An isoleucine sits in a loop of the small subunit of 2-halobenzoate 1,2-dioxygenase from Pigmentiphaga, and side chains from two helices of a 75-residue minibinder gather around it. The rest of the site on this target includes a short strand, an arginine-rich helix and a loop near the end of the chain. All the structures and binding outcomes here come from computation, not measurement.

Target sequence: MTETTNTSLIELLYTEARCLDEQRWQEWLSLYEPDAVFWVPAWKDDHVATDDPSCEISLIYAAGRQRLEERVKRATGTKSLASQPLPRTLRCISNPMVVPADADGAWLVRSYCVTQIYDLRTELLRTAACRCEHTLVMRDGSPRIARKKAVLINDKVPTVLDFYCI

Starting binder: SIFDRFDSVEYDRESYEREMEEVIEEIVEEYGLDESQEERAEELFEKAGEIFEKRPLSSYDMQNIVEQVLDIVQR

Predicted complex (target, then binder):
Amino acid sequence: MTETTNTSLIELLYTEARCLDEQRWQEWLSLYEPDAVFWVPAWKDDHVATDDPSCEISLIYAAGRQRLEERVKRATGTKSLASQPLPRTLRCISNPMVVPADADGAWLVRSYCVTQIYDLRTELLRTAACRCEHTLVMRDGSPRIARKKAVLINDKVPTVLDFYCI
Amino acid sequence: SIFDRFDSVEYDRESYEREMEEVIEEIVEEYGLDESQEERAEELFEKAGEIFEKRPLSSYDMQNIVEQVLDIVQR
């Protein structure tokens, strides 16, 4: 693993965070591979999160970038009664650790993400804190997200949780 | 589509259960689910209700749950 490669992998995490916090949705989506997975496990009990999204319900499981595109459309649309002002968010990404994944040209980056979430309707500030794992692949010299897994430490989320809070 | 039916701001546990009973009928017919798949979908909707029970559900939550159930039972 070269220093330049590690730097670009970690910078992708910061780029994603800025895209999400600045609500640059098309740029955010472009970071993901067409078949990428976005996964937020649920907690089965105090000690065990869901570990097989093919047979268990997760808090979020989106297989394929098209699923994320649909979520962006729903979250930003004005035609749904469920359309609410999106919260203002601020992400702090910390403790990145780059580990080679199992496949050639893939890397696993583990990090912590703490997101401050300001709900415009209630005027309350809340926190979503998670341990993140990004599986990154290199495409034409640029990293892309093949999988984002975020394990929330607070399994009781009092409001809507979706991609813009993770 | 079945995703368009969720037009309320919030769903409590009672309305979640009511909506999902109807959703099950619709997905069985629309996707041609067999009896085993239907029973599995019922189990998954009940489990999802437990996972999300501690807060009101939005239409996004309802759609998320339906998406996951369909992905699981059709595998």

Every swap is in the binder, and each trial builds on, and is compared with, the best design so far.

## Trial 1: Positions 52 and 63

What does F52A + Q63E do, given that binder Phe52 rests on target Leu59 and binder Gln63 hydrogen-bonds to target Arg74?

The pair brings a predicted gain and is kept. Ala52 makes no lasting contact, but binder Ile51 takes over against target Leu59, and Glu63 forms a salt bridge with target Arg74. Pairing opposite charges plausibly helps, though neither swap is tested alone.

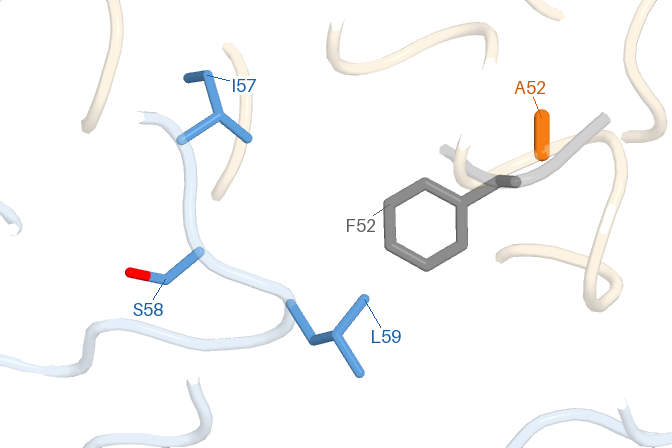
F52A beside target Ile57, Ser58 and Leu59, with the old side chain gray, the new one orange and target residues blue. The close-ups each come from a single predicted structure, whose polar contacts are dashed; the text goes by what most predictions agree on, which may be fewer bonds.

## Trial 2: Leucine to methionine

Binder Leu44, in helix 2, lies against target Ile57, while binder Leu57, in a loop, grazes target Val160. How does L44M + L57M fare?

It is predicted to bind worse and is dropped. The methionines touch the same partners, and binder Lys54 leaves target Lys156. The contacts offer no clear explanation, although methionine's flexibility may carry a cost.

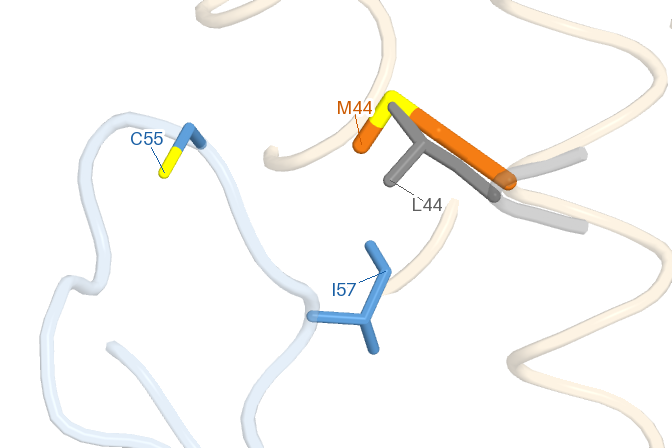
L44M near target Cys55 and Ile57.

## Trial 3: Positions 54, 64 and 68

What happens with K54H + N64V + Q68T? Binder Lys54, ending helix 2, forms a salt bridge with target Asp155. In helix 3, Asn64 hydrogen-bonds to the backbone of target Tyr61, and Gln68 to that of target Ser58 while touching Ile57 and Tyr61.

A large predicted loss rules this out. The salt bridge and those side-chain hydrogen bonds disappear. Histidine is mostly uncharged, valine is nonpolar and threonine is short, so any of the three could be responsible.

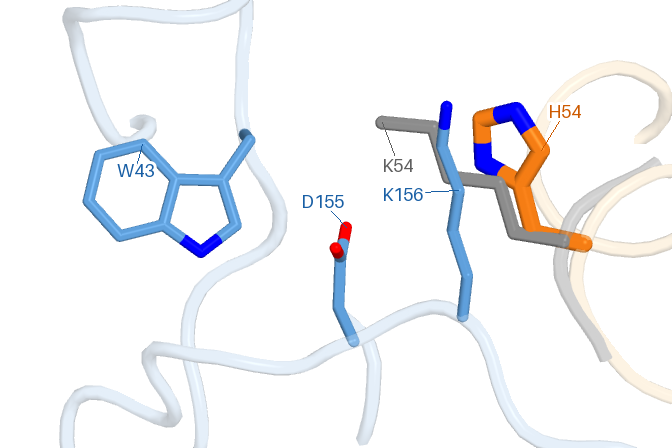
K54H with target Trp43, Asp155 and Lys156.

## Trial 4: Two tryptophans

Binder Arg55, in the loop after helix 2, leans on target Val157. Asp61, in helix 3, pairs with target Arg71 but lies near the like-charged target Asp162. What comes of R55W + D61W?

The swaps are expected to reduce affinity and are set aside. Trp55 spreads over target Leu59, Leu152, Val157 and Leu161, while Trp61 only brushes Leu59. Losing the salt bridge may outweigh the added hydrophobic contact.

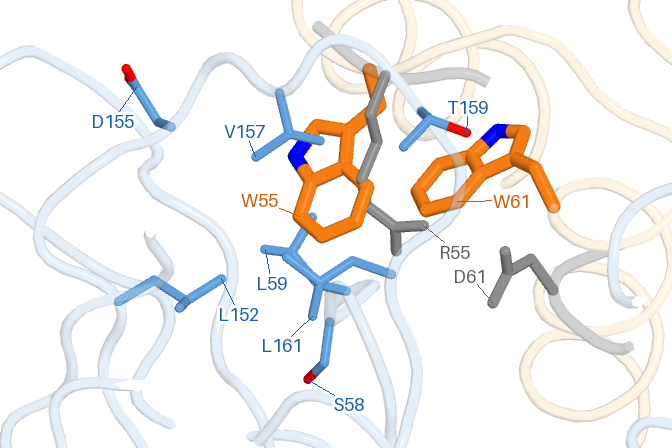
R55W + D61W among target Leu59, Leu152, Val157 and Leu161.

## Trial 5: Positions 40 and 56

How does the design respond to R40V + P56M? Binder Arg40, in helix 2, hydrogen-bonds to the backbone of target Cys55, and loop residue Pro56 nestles against target Pro158, Thr159 and Val160.

It is predicted to bind far worse, so both originals stay. The binder shifts on the target, Val40 has no stable partner, and Met56 just reaches target Val157. Proline's rigid ring may hold the loop in shape, but the missing hydrogen bond could matter too.

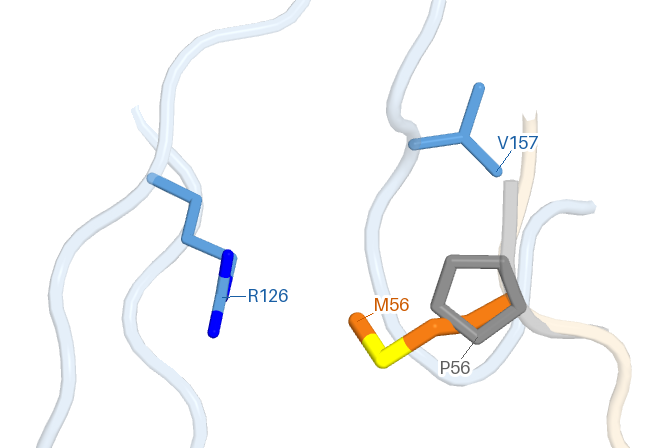
P56M near target Arg126 and Val157, with the old binder laid onto the new pose.

## Trial 6: Positions 7 and 44

Binder Asp7, in a loop, skims target Leu81, and binder Leu44 meets target Ile57. Do the conservative swaps D7N + L44I matter?

They produce a large predicted loss and are discarded. Asn7 makes no regular contact, and Ile44 still meets target Ile57. Elsewhere, binder Arg40 loses its hydrogen bond and binder Glu10 leaves target Val160. Leucine's shape may suit position 44 better than isoleucine or methionine, though both came with another swap.

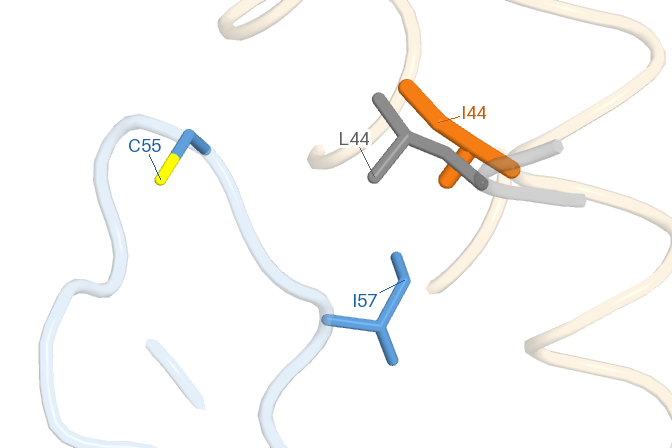
L44I beside target Cys55 and Ile57.

## Trial 7: Positions 65 and 75

What about I65W + R75T? Binder Ile65, in helix 3, lightly touches target Ile57, and the terminal Arg75 rests on target Ser54.

This pair is expected to reduce affinity sharply and is not kept. Trp65 settles against target Ile57, but Thr75 loses touch, and binder Lys54 gives up its backbone hydrogen bond with target Val157. The bulky ring may disturb the fit farther along the interface.

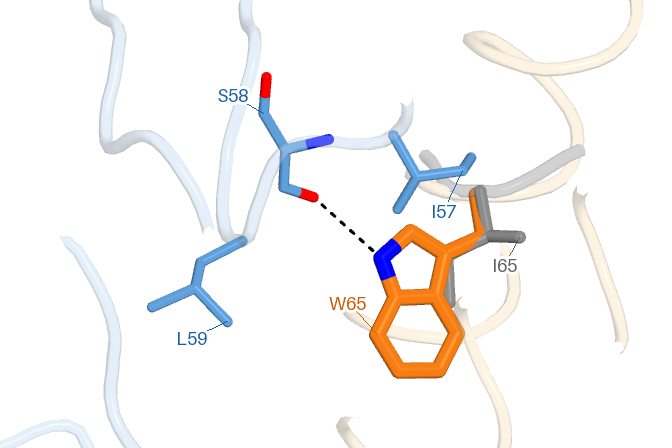
I65W with target Ile57, Ser58 and Leu59.

## Trial 8: Positions 9 and 61

Binder Val9, in a loop, grazes target Ala82, and binder Asp61 pairs with target Arg71. Where does V9F + D61W lead?

It leads to a large predicted loss and is dropped. Phe9 finds no lasting partner, and Trp61 trades the salt bridge for a hydrogen bond to the backbone of target Leu59. Binder Lys54 again loses its backbone bond. Both designs containing D61W fall behind, suggesting that the acid is useful or the ring too large.

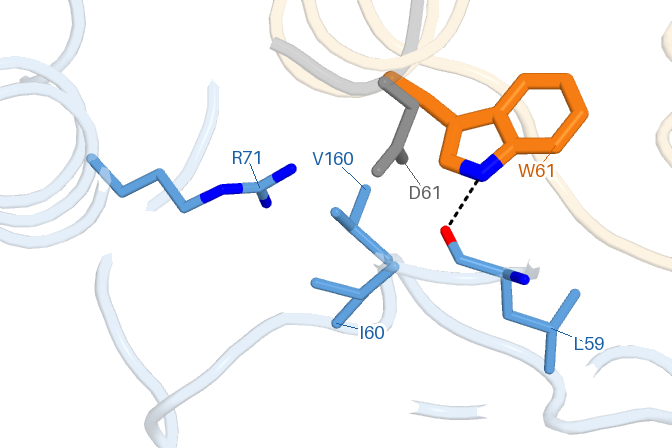
D61W near target Leu59, Ile60, Arg71 and Val160.

## Trial 9: Positions 60 and 75

What is the effect of Y60F + R75K? Binder Tyr60, in helix 3, lies across target Arg71 and Arg74, and binder Arg75 touches target Ser54.

Predicted binding is essentially unchanged, and the best design so far stands. Phe60 covers the same arginines plus target Glu70, while Lys75 makes no consistent contact. Neither the tyrosine hydroxyl nor the terminal arginine appears essential.

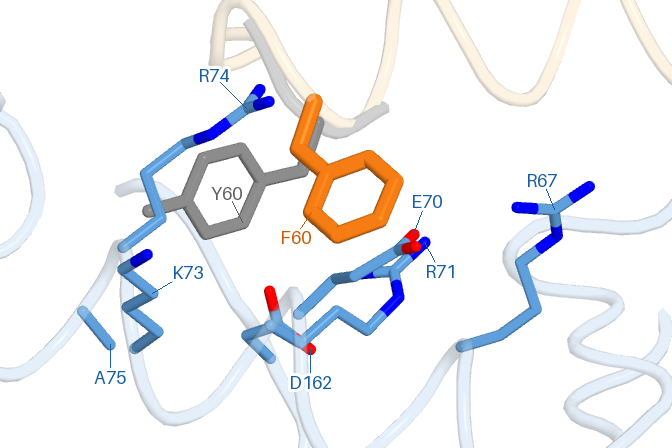
Y60F against target Glu70, Arg71 and Arg74.

## Trial 10: Positions 60 and 67

Along binder helix 3, Tyr60 covers target Arg71 and Arg74, and Glu67 forms a salt bridge with target Arg67. How does Y60A + E67Q turn out?

It is predicted to bind better, and both swaps carry forward. Ala60 still touches target Arg71, and Gln67 only skims target Arg67. Meanwhile, binder Val9 and Glu10 engage target Gln84, and the backbone of binder Asp7 hydrogen-bonds to target Lys79. Removing the ring may let this early binder loop settle closer, though the swaps cannot be separated.

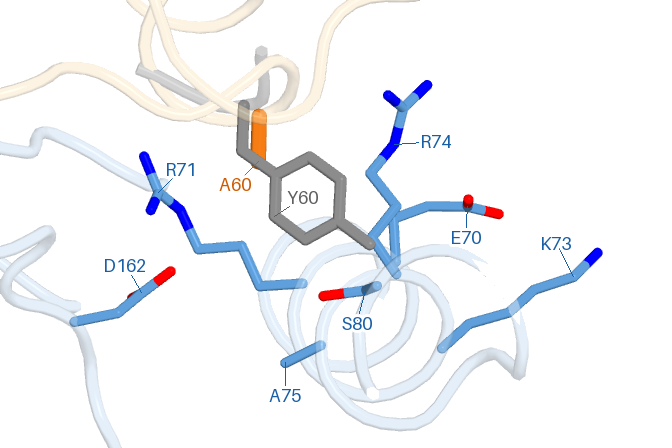
Y60A with target Glu70, Arg71, Arg74 and Ser80.

## Trial 11: Positions 48, 55 and 60

What follows from A48G + R55M + A60V? Binder Ala48, in helix 2, brushes target Ile57. Binder Arg55 touches target Val157 and hydrogen-bonds to the backbone of target Leu59, and binder Ala60 meets target Arg71.

Together they are expected to enhance affinity, and all are adopted. Gly48 has no regular partner, Met55 lies against target Leu59, Asp155 and Val157, and Val60 reaches target Arg74 as well as Arg71. Methionine probably suits its largely hydrophobic patch, and valine may add packing without a ring's bulk.

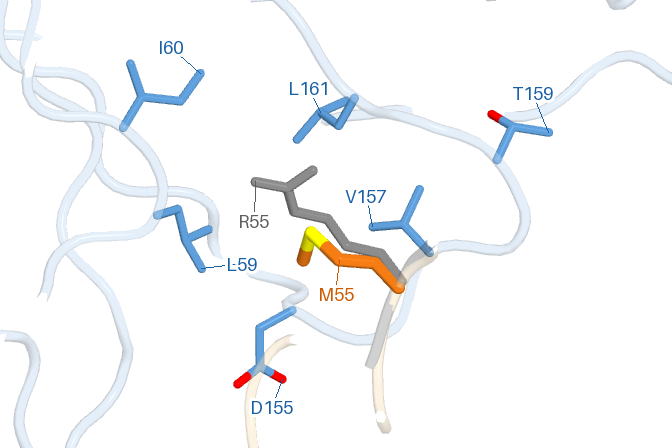
R55M among target Leu59, Asp155 and Val157.

## Trial 12: Positions 9 and 59

Binder Val9 now touches target Gln84, and Ser59, in helix 3, hydrogen-bonds to target Arg74. What does V9P + S59A change?

Predicted affinity stays about level, and the swaps are not retained. Pro9 contacts target Ser83 instead, and Ala59, lacking a hydroxyl, merely grazes target Arg74. The serine's hydrogen bond seems dispensable, unless the proline offsets its loss.

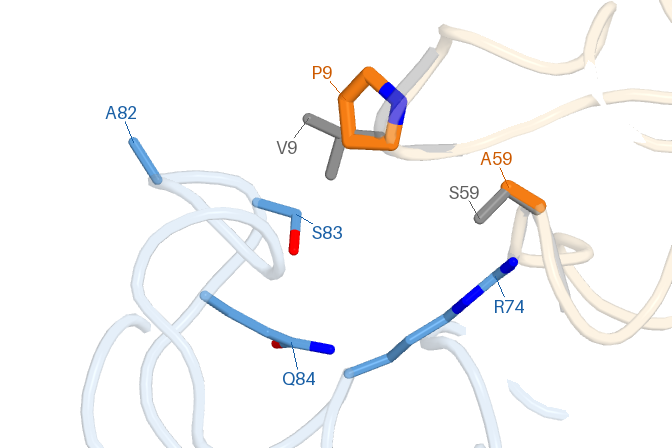
V9P + S59A near target Arg74, Ser83 and Gln84.

## Trial 13: Positions 40 and 47

How does R40F + K47Q play out in binder helix 2, where Arg40 hydrogen-bonds to the backbone of target Cys55 and Lys47 has no stable contact?

The prediction is roughly a tie, so the best design so far remains. Phe40 rests against target Cys55, and Gln47 touches target Ile57 and hydrogen-bonds to its backbone. These contacts may compensate for the arginine's lost bond.

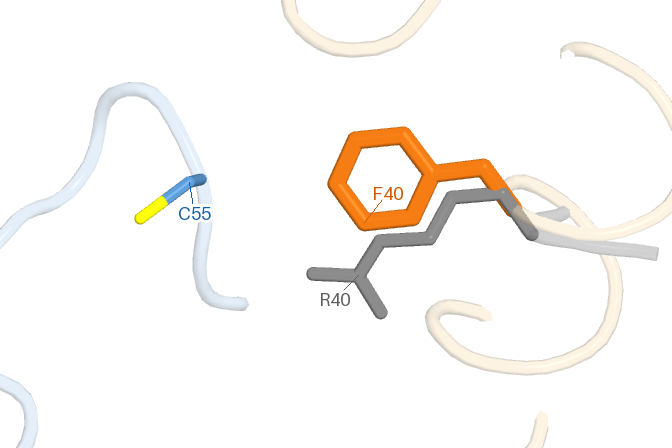
R40F beside target Cys55.

## Trial 14: Along helix 2

Binder Arg40 bonds to the backbone of target Cys55, binder Ile51 sits against target Ala42 and Leu59, and binder Lys54 pairs with target Asp155. What does R40M + I51Q + K54T bring?

The predicted loss is large, and the swaps are rejected. Met40 loses contact, and Gln51 leaves target Ala42 while gaining a hydrogen bond to the backbone of target Ile57. Thr54 keeps the backbone bond to target Val157 but, like histidine earlier, forms no salt bridge. The missing charge is one likely cause, and a polar group in a hydrophobic spot is another.

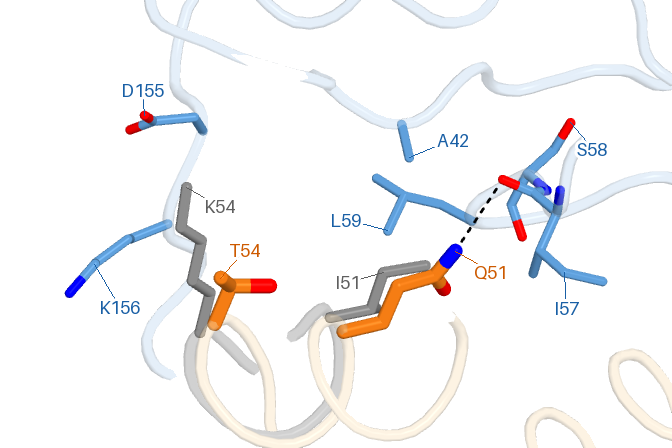
I51Q + K54T with target Ala42, Ile57, Leu59 and Asp155.

## Trial 15: Positions 61 and 63

What results from D61G + E63W, when binder Asp61 and Glu63 form salt bridges with target Arg71 and Arg74, respectively?

The design is predicted to bind worse, so the acids stay. Gly61 hardly reaches target Arg71, Trp63 lies over target Glu70, Arg71 and Arg74, and binder Ser59 loses its hydrogen bond. Broader packing apparently does not replace charge pairing, and glycine may also loosen the helix.

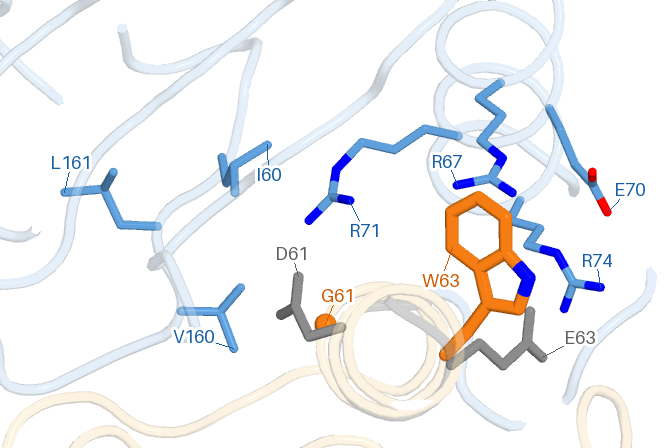
D61G + E63W near target Glu70, Arg71 and Arg74.

## The final design

The overall best comes from trial 11 and is predicted to bind far better than the start. It carries A48G + F52A + R55M + Y60V + Q63E + E67Q.

Final sequence: SIFDRFDSVEYDRESYEREMEEVIEEIVEEYGLDESQEERAEELFEKGGEIAEKMPLSSVDMENIVQQVLDIVQR

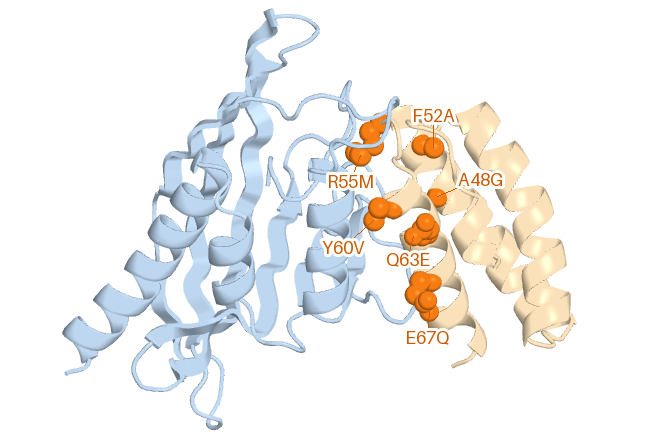
The whole final complex, with the target pale blue, the binder pale orange and side chains that differ from the start as orange spheres.

## What this target wants

Because swaps came in groups, preferences at single positions are inferences. The predictions favor complementary charges: acids at binder positions 61 and 63 facing target Arg71 and Arg74, and lysine at 54 facing target Asp155.

They also favor moderately sized hydrophobic side chains: binder Leu44 on target Ile57, binder Ile51 and Met55 around target Leu59, binder Pro56 along target Pro158 to Val160, and a compact residue such as valine at binder position 60. Binder Asn64 and Gln68 supply amides that hydrogen-bond to the target's backbone, and binder position 40 seems to need a side chain that stays in contact with target Cys55.

The predictions argue against giving up the charges at 54 and 61, replacing the loop proline, or adding bulk simply to cover more surface. Every design that introduces tryptophan is predicted to bind worse.